Shaping a nanobody against a ribonuclease P protein

Our target is the protein component of ribonuclease P, the enzyme that trims precursor tRNAs, from an unclassified Spiroplasma.

Target sequence: MKNSRIIKKNYEFEKIITKKNFLKNQSFVIYSIKNNENILKYGISVSKKNWKAWERNKIKRQVRSIIWEYIKTSENHSVDIIVMVRKEFEKKSFNENTNEFIKLVNKLRK

Starting nanobody: QVKLEESGGGLVQAGGSLRLSCAASGSISNIKSMGWFRQAPGKEREFVADIRLVSGSTYYADSVKGRFTIYRDNYKNTVYLQMNSLKPEDTAVYYCNAFDYDDGDQYWGQGTQVTVSS

Modelled complex:
């Protein structure tokens, strides 16, 4: 749960996104790349074109909570992910978005 | 929608050069990057190069680093792939790709054939 799980640097985001290995549903686009650390690392991106700053901060807090709940209840992944939040996210409840996240991340285990 | 028009492919001898062009038109305001993929017969489509339209940052597959250069024309919504020191293994159909990575939306050109003879 420490800072070692959080991807913050822009060049790391761009590295992962550039590979264009992604899955999407109504709420999320999730980009991924394998790591060798037996840990899920994540970054979150919320577009300025859809939301104001306070809305983006609120969404990031909700997504962090979703990711943390997944980490606490699931087996370790060796993967780095970038979670992009789609407009439909705001039309769904926290529990619905939690289910949308779990659906996508579980596909990465294949 | 987004339309991509490719040009510049052709036949060239090993060691030669080609420049590919891709012009984007239509609803392009959400496009965040443009780039190139290629597909040789019997192989899967593979990444070649990408450029971020705002930052200008470029990314290359290891197999083309130092030989290929991607760049854009700020005024024409056009990206270019300069391919130098071409090898027979560069023979493929090259596809322009435009990408809205916030929504995971991709657009593809029809492809242009590049053939490198030994």
């Amino acid at each position: 749960m420490k800072n070692s799980r959080i991807i913050k640097k822009n060049y790391e985001f761009e590295k992962i996104i550039t590979k264009k290995n992604f899955l999407k549903n109504q709420s999320f686009v999730i980009y991924s790349i394998k790591n060798n650390e037996n840990i899920l690392k994540y970054g979150i991106s919320v577009s300025k074109k859809n939301w104001k700053a306070w809305e983006r901060n609120k969404i990031k807090r909700q997504v962090r909570s979703i990711i943390w709940e997944y980490i606490k209840t699931s087996e370790n992944h060796s993967v780095d992910i970038i979670v992009m939040v789609r407009k439909e996210f705001e039309k769904k409840s926290f529990n619905e978005n939690t289910n949308e996240f779990i659906k996508l991340v579980n596909k990465l285990r294949k | 929608q987004v339309k991509l028009e490719e040009s510049g492919g052709g036949l060239v001898q090993a060691g030669g050069s080609l420049r590919l062009s891709c012009a984007a038109s239509g609803s392009i305001s959400n496009i965040k990057s443009m780039g190139w993929f290629r597909q040789a017969p019997g192989k899967e489509r593979e990444f070649v190069a990408d450029i971020r339209l705002v930052s200008g940052s470029t990314y290359y597959a290891d197999s083309v680093k130092g030989r290929f250069t991607i760049y854009r024309d700020n005024y024409k919504n056009t990206v270019y792939l300069q391919m130098n020191s071409l090898k027979p293994e560069d023979t493929a159909v090259y596809y322009c790709n435009a990408f809205d990575y916030d929504d995971g939306d991709q657009y593809w050109g029809q492809g242009t054939q590049v053939t490198v003879s030994s």

The site runs from a helix carrying the target's Glu14, Ile17 and Thr18, past Lys20, onto strands bearing Phe22, Lys24, Tyr31 and Met84, with Lys49 and Arg86 in nearby loops. The nanobody's CDR2 loop faces the helix, CDR3 covers the strands, and CDR1 reaches Lys49.

Every structure and every shift in binding here is computed, and none is measured. Numbering is sequential along each chain, with no antibody scheme. Changed residues are always the binder's, and the partners they touch are the target's. Each trial builds on the baseline, our best design so far.

Trial 1. We change serine 57 to glycine in CDR2 and glycine 104 to alanine in CDR3. Ser57 grazes Glu14, and Gly104 makes a backbone hydrogen bond with Lys24. Placed in the baseline, the pair leaves predicted binding about where it was, so we keep neither. Ala104 retains the bond and rests against Phe22 and Val29, but the binder's Asp50 loses its salt bridge to Lys20, so gains and losses may cancel.

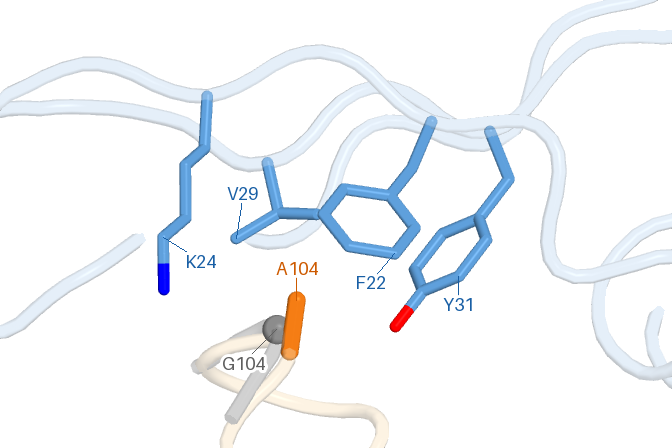
Glycine 104 to alanine beside Phe22, Lys24 and Val29, with the old side chain gray, the new one orange and target residues blue. Dashes in these pictures mark polar contacts in a single prediction; the discussion ignores those that don't recur across predictions.

Trial 2. In CDR3, we change phenylalanine 99 to tyrosine and aspartate 102 to asparagine. Phe99 lies against Lys20, Phe22 and Tyr31, while Asp102 brushes Ser47, Arg86 and their neighbors. Introducing these sharply lowers predicted affinity. No reliable bound arrangement emerges, so we can only suspect the added hydroxyl or the lost charge.

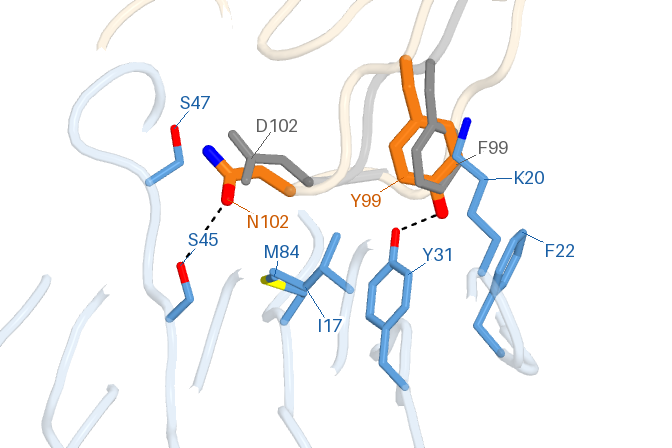
Phenylalanine 99 to tyrosine and aspartate 102 to asparagine, near Phe22, Tyr31 and Met84.

Trial 3. We change aspartate 103 to phenylalanine and glycine 104 to asparagine. Both old residues make backbone hydrogen bonds with Lys24, and Asp103 forms a salt bridge with Arg86. Versus the baseline, this variant is predicted to bind far worse. Its placement is uncertain, but phenylalanine cannot supply that bridge, and asparagine may crowd the loop.

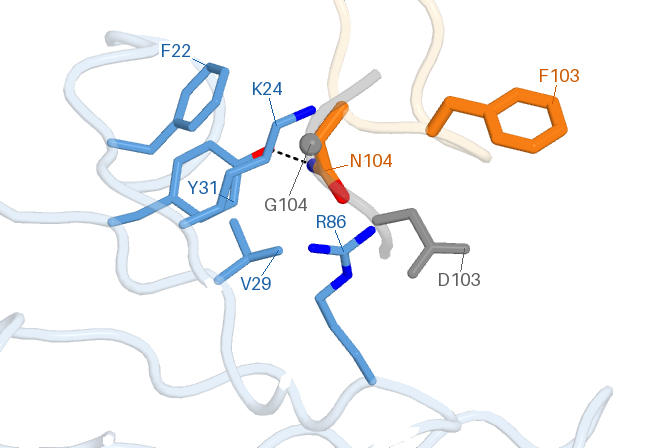
Aspartate 103 to phenylalanine and glycine 104 to asparagine, near Phe22, Lys24 and Arg86.

Trial 4. We change aspartate 102 to tyrosine and aspartate 103 to tyrosine, replacing one acid that skims Arg86 and one that pairs with it. The prediction is a large setback, with no trustworthy complex. Trading acids for bulky rings probably suits this positively charged region poorly.

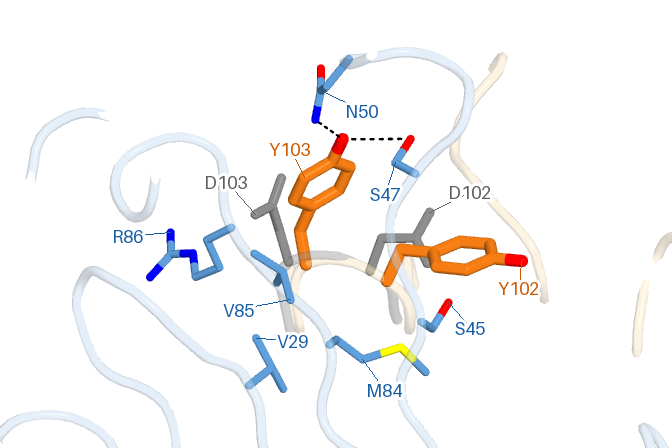
Aspartate 102 to tyrosine and aspartate 103 to tyrosine, near Ser47, Met84 and Arg86.

Trial 5. We change arginine 52 to tyrosine in CDR2 and aspartate 102 to valine. Arg52 salt-bridges Glu14 and hydrogen-bonds Thr18, while Asp102 makes only glancing contacts. Together they shift predicted binding strongly in our favor, giving a new baseline. Tyr52 lies against Glu14 and Ile17 and hydrogen-bonds the helix, Val102 meets Ser47, and the binder's Ser55 and Ser57 gain hydrogen bonds to Glu14. A ring may seat CDR2 better, though we cannot divide the credit.

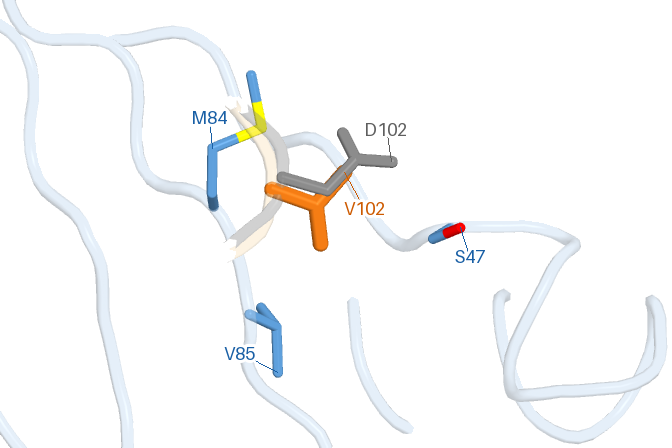
Aspartate 102 to valine, near Ser47, Met84 and Val85.

Trial 6. We change tyrosine 52 to asparagine and valine 102 to isoleucine, at the contacts just made with the helix and Ser47. Introducing them greatly lowers predicted affinity. Asn52 only grazes Glu14, and Ile102 sits loosely against the strands. Asparagine is probably too small to cover the helix as the ring does.

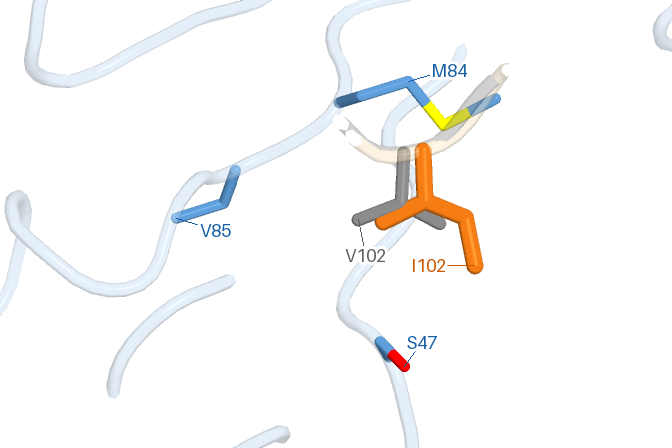
Valine 102 to isoleucine, near Ser47, Met84 and Val85.

Trial 7. We change tyrosine 52 to phenylalanine and aspartate 103 to glutamate. Tyr52 hydrogen-bonds Glu14 and Thr18, and Asp103 now bridges both Lys49 and Arg86. Versus the baseline, the pair is predicted to bind better, and we carry both forward. Phe52 covers Glu14, Ile17 and Thr18, and the binder's Asp50 picks up a hydrogen bond to Thr18. Glu103 keeps the bridge to Arg86 but not Lys49. At 52, the ring seems to matter more than its hydroxyl.

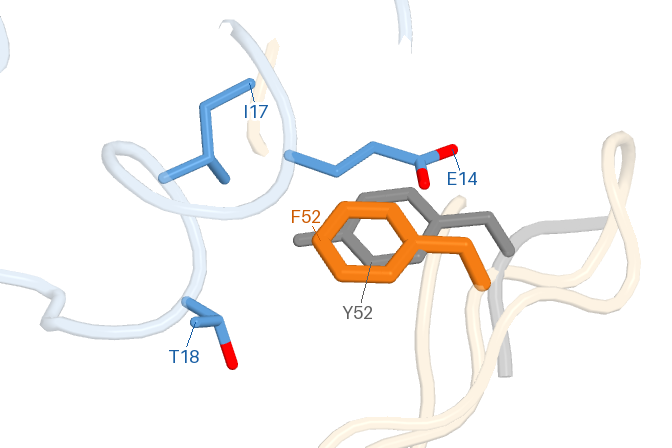
Tyrosine 52 to phenylalanine, beside Glu14, Ile17 and Thr18.

Trial 8. We change serine 55 to asparagine and phenylalanine 99 to tyrosine. Ser55 hydrogen-bonds Glu14, and Phe99 nestles among Lys20, Phe22 and Tyr31. The modelled result is a large setback. Yet those contacts survive, and Tyr99 adds a hydrogen bond to Tyr31, so the contacts do not explain it. Tyr99 also features in trial 2, which makes it a suspect.

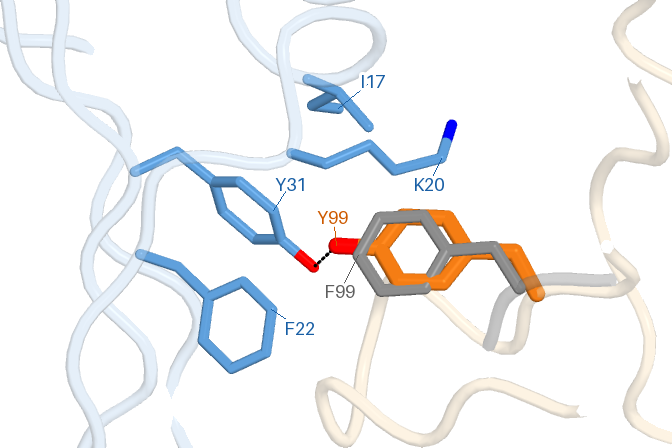
Phenylalanine 99 to tyrosine, among Ile17, Lys20, Phe22 and Tyr31.

Trial 9. In CDR2, we change serine 57 to asparagine and tyrosine 59 to lysine. Both old residues hydrogen-bond Glu14, and Tyr59 also leans on Glu14 and Thr18. Placed in the baseline, these shift predicted binding sharply against us. Asn57 keeps its bond, but Lys59 merely brushes Thr18, so losing the ring is the likelier cause.

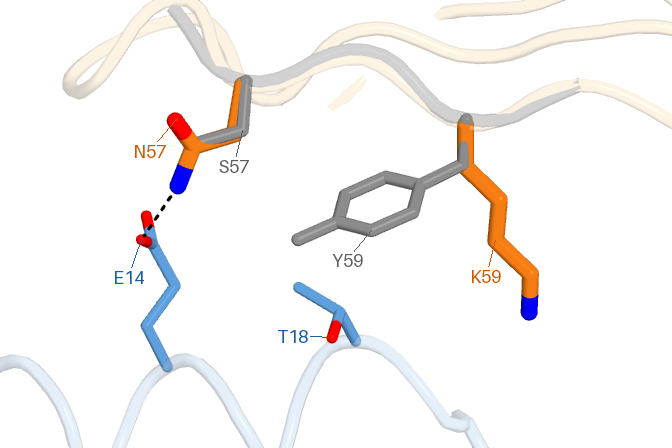
Serine 57 to asparagine and tyrosine 59 to lysine near Glu14 and Thr18, with the old binder overlaid on the new pose.

Trial 10. We change serine 33 to leucine in CDR1 and valine 102 to aspartate. Ser33 has no steady partner, and Val102 now only skims Val29, Tyr31 and Met84. Introducing the pair raises predicted affinity, and it becomes the baseline. Leu33 lightly touches Ile17 and Lys20, while the restored Asp102 lies near Arg86. Such faint contacts explain little, though extra nonpolar surface or favorable charge may help.

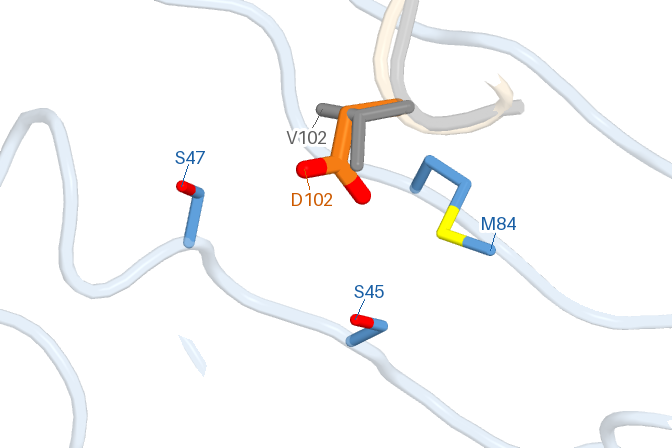
Valine 102 to aspartate, near Ser45, Ser47 and Met84.

Trial 11. We change aspartate 102 to glycine and glycine 104 to glutamate, both now in light contact with the strands. Versus the baseline, the variant is predicted to bind much worse. Glu104 presses against Phe22 and Val29 and bridges Lys24, but the binder's Asp105 loses its own bridge to that lysine. The new acid may simply displace the old, while Gly102 may loosen the loop.

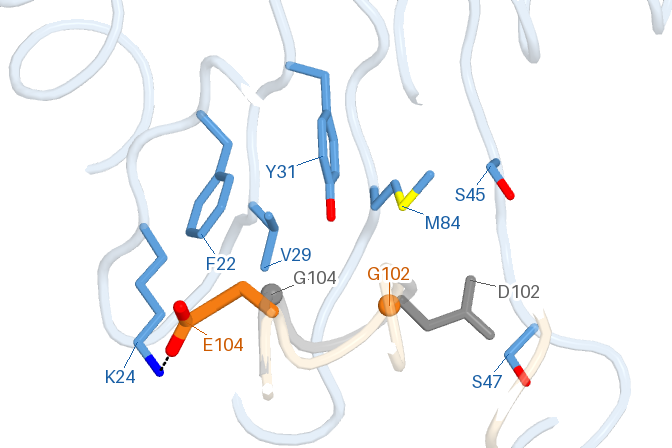
Aspartate 102 to glycine and glycine 104 to glutamate, near Phe22, Lys24, Val29 and Met84.

Trial 12. We change phenylalanine 52 to lysine and aspartate 102 to valine. Phe52 covers Glu14, Ile17 and Thr18, and Asp102 sits loosely near Arg86. Computationally, this is a major setback, and the binder finds no dependable position. Earlier baselines accommodate Val102, so suspicion falls mainly on losing the ring at 52.

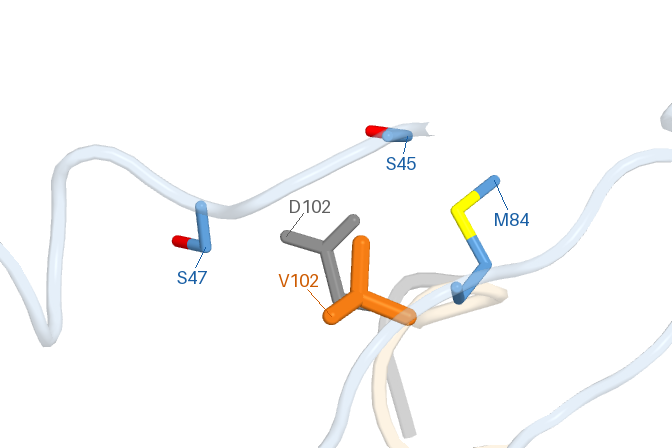
Aspartate 102 to valine near Ser45, Ser47 and Met84, with the variant overlaid on the earlier design's pose.

Trial 13. We change serine 57 to histidine and tyrosine 59 to lysine. Ser57 hydrogen-bonds Glu14, and Tyr59 spans Glu14, Lys15 and Thr18. Placed in the baseline, they shift predicted binding unfavorably. His57 loses the bond, and Lys59 hydrogen-bonds Thr18 but sits near the like charge of Lys19. The binder's Phe37 and Asp50 also release Lys20. Again, lysine seems a poor substitute for the ring.

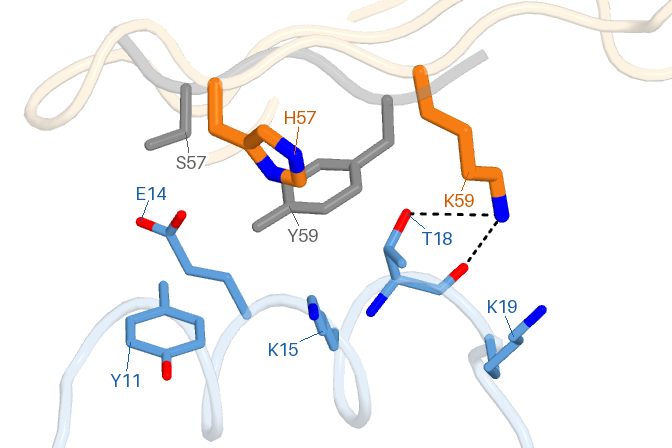
Serine 57 to histidine and tyrosine 59 to lysine, near Glu14, Thr18 and Lys19.

Trial 14. We change asparagine 30 to serine in CDR1 and aspartate 50 to leucine in CDR2. Asn30 rests on Lys49, while Asp50 hydrogen-bonds Thr18 and bridges Lys20. Introducing these lowers predicted affinity steeply, leaving no credible bound structure. Leucine can make neither polar contact, a plausible cause that this pair cannot isolate.

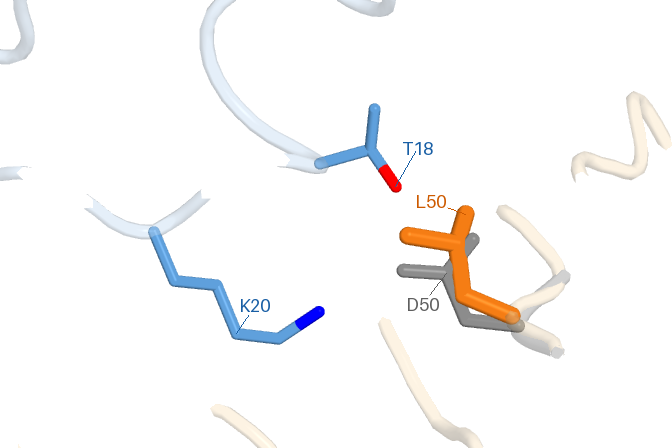
Aspartate 50 to leucine near Thr18 and Lys20, with the variant overlaid on the earlier design's pose.

Trial 15. We change serine 55 to tyrosine and glycine 104 to lysine. Ser55 hydrogen-bonds Glu14, and Gly104 lies close to Phe22 and Lys24. Versus the baseline, predicted binding is far worse, and the docking is unresolved. Both positions may lack room, and Lys104 would bring positive charge toward Lys24.

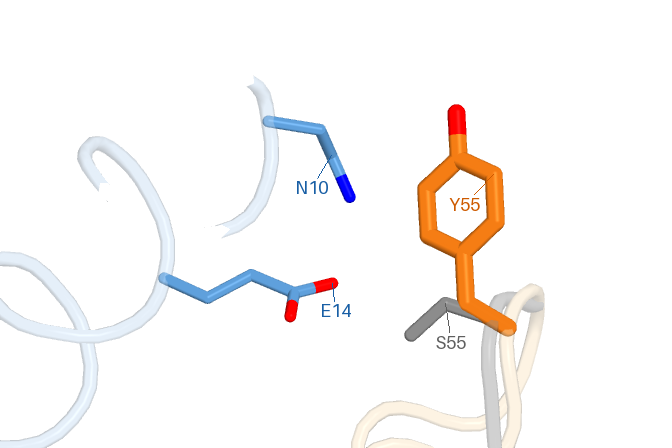
Serine 55 to tyrosine near Asn10 and Glu14, with the variant overlaid on the earlier design's pose.

Trial 16. We change leucine 33 to valine and tyrosine 59 to tryptophan. Leu33 grazes Ile17 and Lys20, and Tyr59 lies along the helix. By prediction this is a wash, so the baseline stays. Val33 loses steady contact, while Trp59 keeps the helix contacts and extends to Tyr11. Position 59 appears to accept a larger ring.

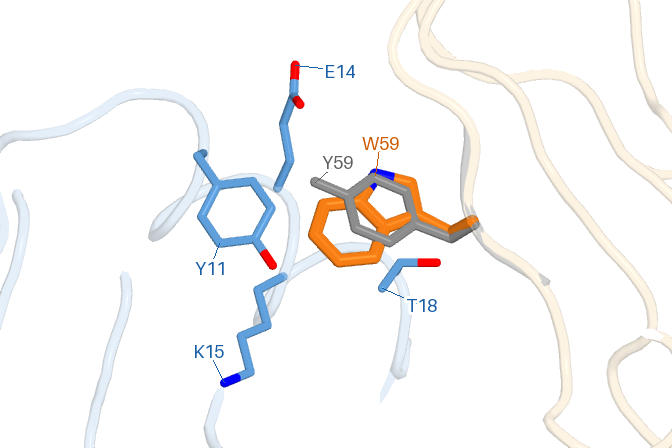
Tyrosine 59 to tryptophan, beside Tyr11, Glu14, Lys15 and Thr18.

Trial 17. We change asparagine 30 to aspartate and aspartate 105 to glutamate. Asn30 touches Lys49, and Asp105, in CDR3, bridges Lys24. Placed in the baseline, they leave predicted binding essentially unmoved and are not kept. Glu105 preserves its bridge, and Asp30 adds one to Lys49. Exposed salt bridges often yield little, because water competes for both charges.

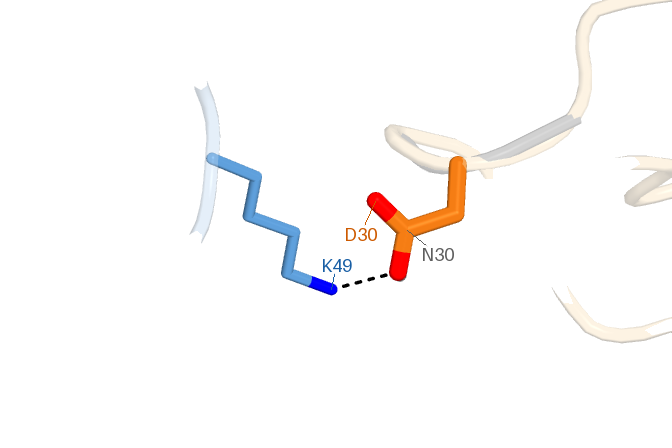
Asparagine 30 to aspartate, beside Lys49.

Trial 18. We change serine 55 to arginine and aspartate 105 to tyrosine, whose partners are Glu14 and Lys24 respectively. Introducing these cuts predicted affinity severely, and no convincing complex forms. Arginine could in principle pair with Glu14 but may be too large here, and tyrosine gives up the salt bridge to Lys24.

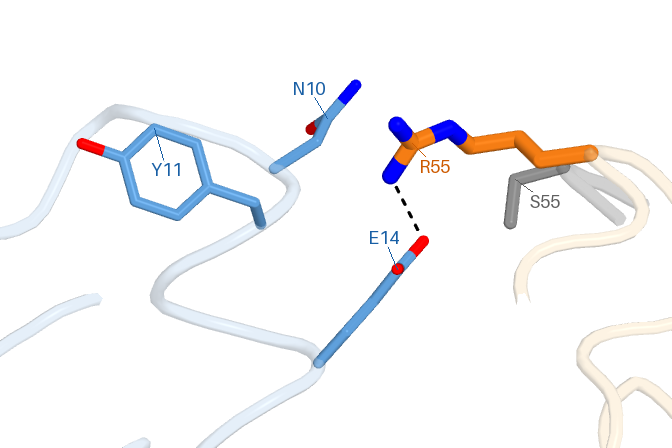
Serine 55 to arginine, near Asn10, Tyr11 and Glu14.

Trial 19. We change tyrosine 59 to phenylalanine and glutamate 103 to glutamine. Tyr59 lies on Glu14, Lys15 and Thr18, and Glu103 bridges Arg86. Versus the baseline, the variant is predicted to bind about equally well, so we keep neither change. Phe59 covers the same residues, and Gln103 hydrogen-bonds Arg86. The hydroxyl at 59 and the charge at 103 both look dispensable.

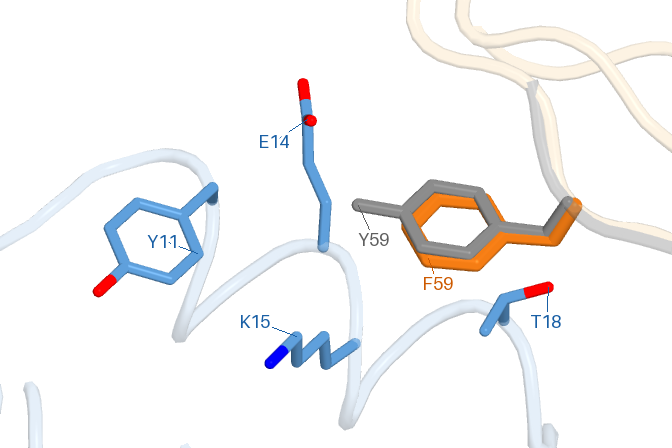
Tyrosine 59 to phenylalanine, beside Tyr11, Glu14, Lys15 and Thr18.

Our best design is therefore the one from trial 10, differing from the start by Leu33, Phe52 and Glu103. Its interface is modelled with confidence, and it is predicted to bind far better than the starting nanobody.

Final sequence: QVKLEESGGGLVQAGGSLRLSCAASGSISNIKLMGWFRQAPGKEREFVADIFLVSGSTYYADSVKGRFTIYRDNYKNTVYLQMNSLKPEDTAVYYCNAFDYDEGDQYWGQGTQVTVSS

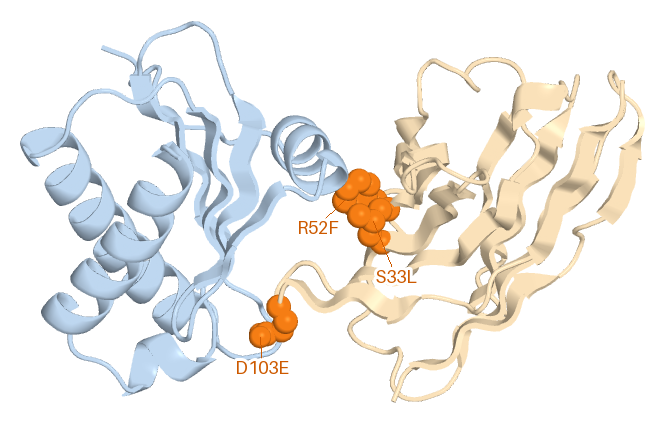
The whole final complex, with the target pale blue, the binder pale orange and side chains that differ from the start as orange spheres.

So what does this target want? Along its helix, the predictions favor aromatic rings at binder positions 52 and 59, small serines at 55 and 57 to hydrogen-bond the target's Glu14, and aspartate at 50 for its Thr18 and Lys20. Over the strands, they favor the binder's Phe99 against the target's Phe22 and Tyr31, with the binder's Tyr101, never varied here, against Ile17, Tyr31 and Met84. The target's Arg86 is best met by a polar partner at 103, such as glutamate or glutamine, and its Lys24 by an acid at 105, with glycine or alanine between them.

Since the changes come in pairs, these preferences remain inferences. Still, the predictions argue against lysine at 52 or 59, larger residues at 55, anything beyond alanine at 104, tyrosine at 99, and trading the acids at 50, 103 or 105 for bulky hydrophobic or aromatic side chains.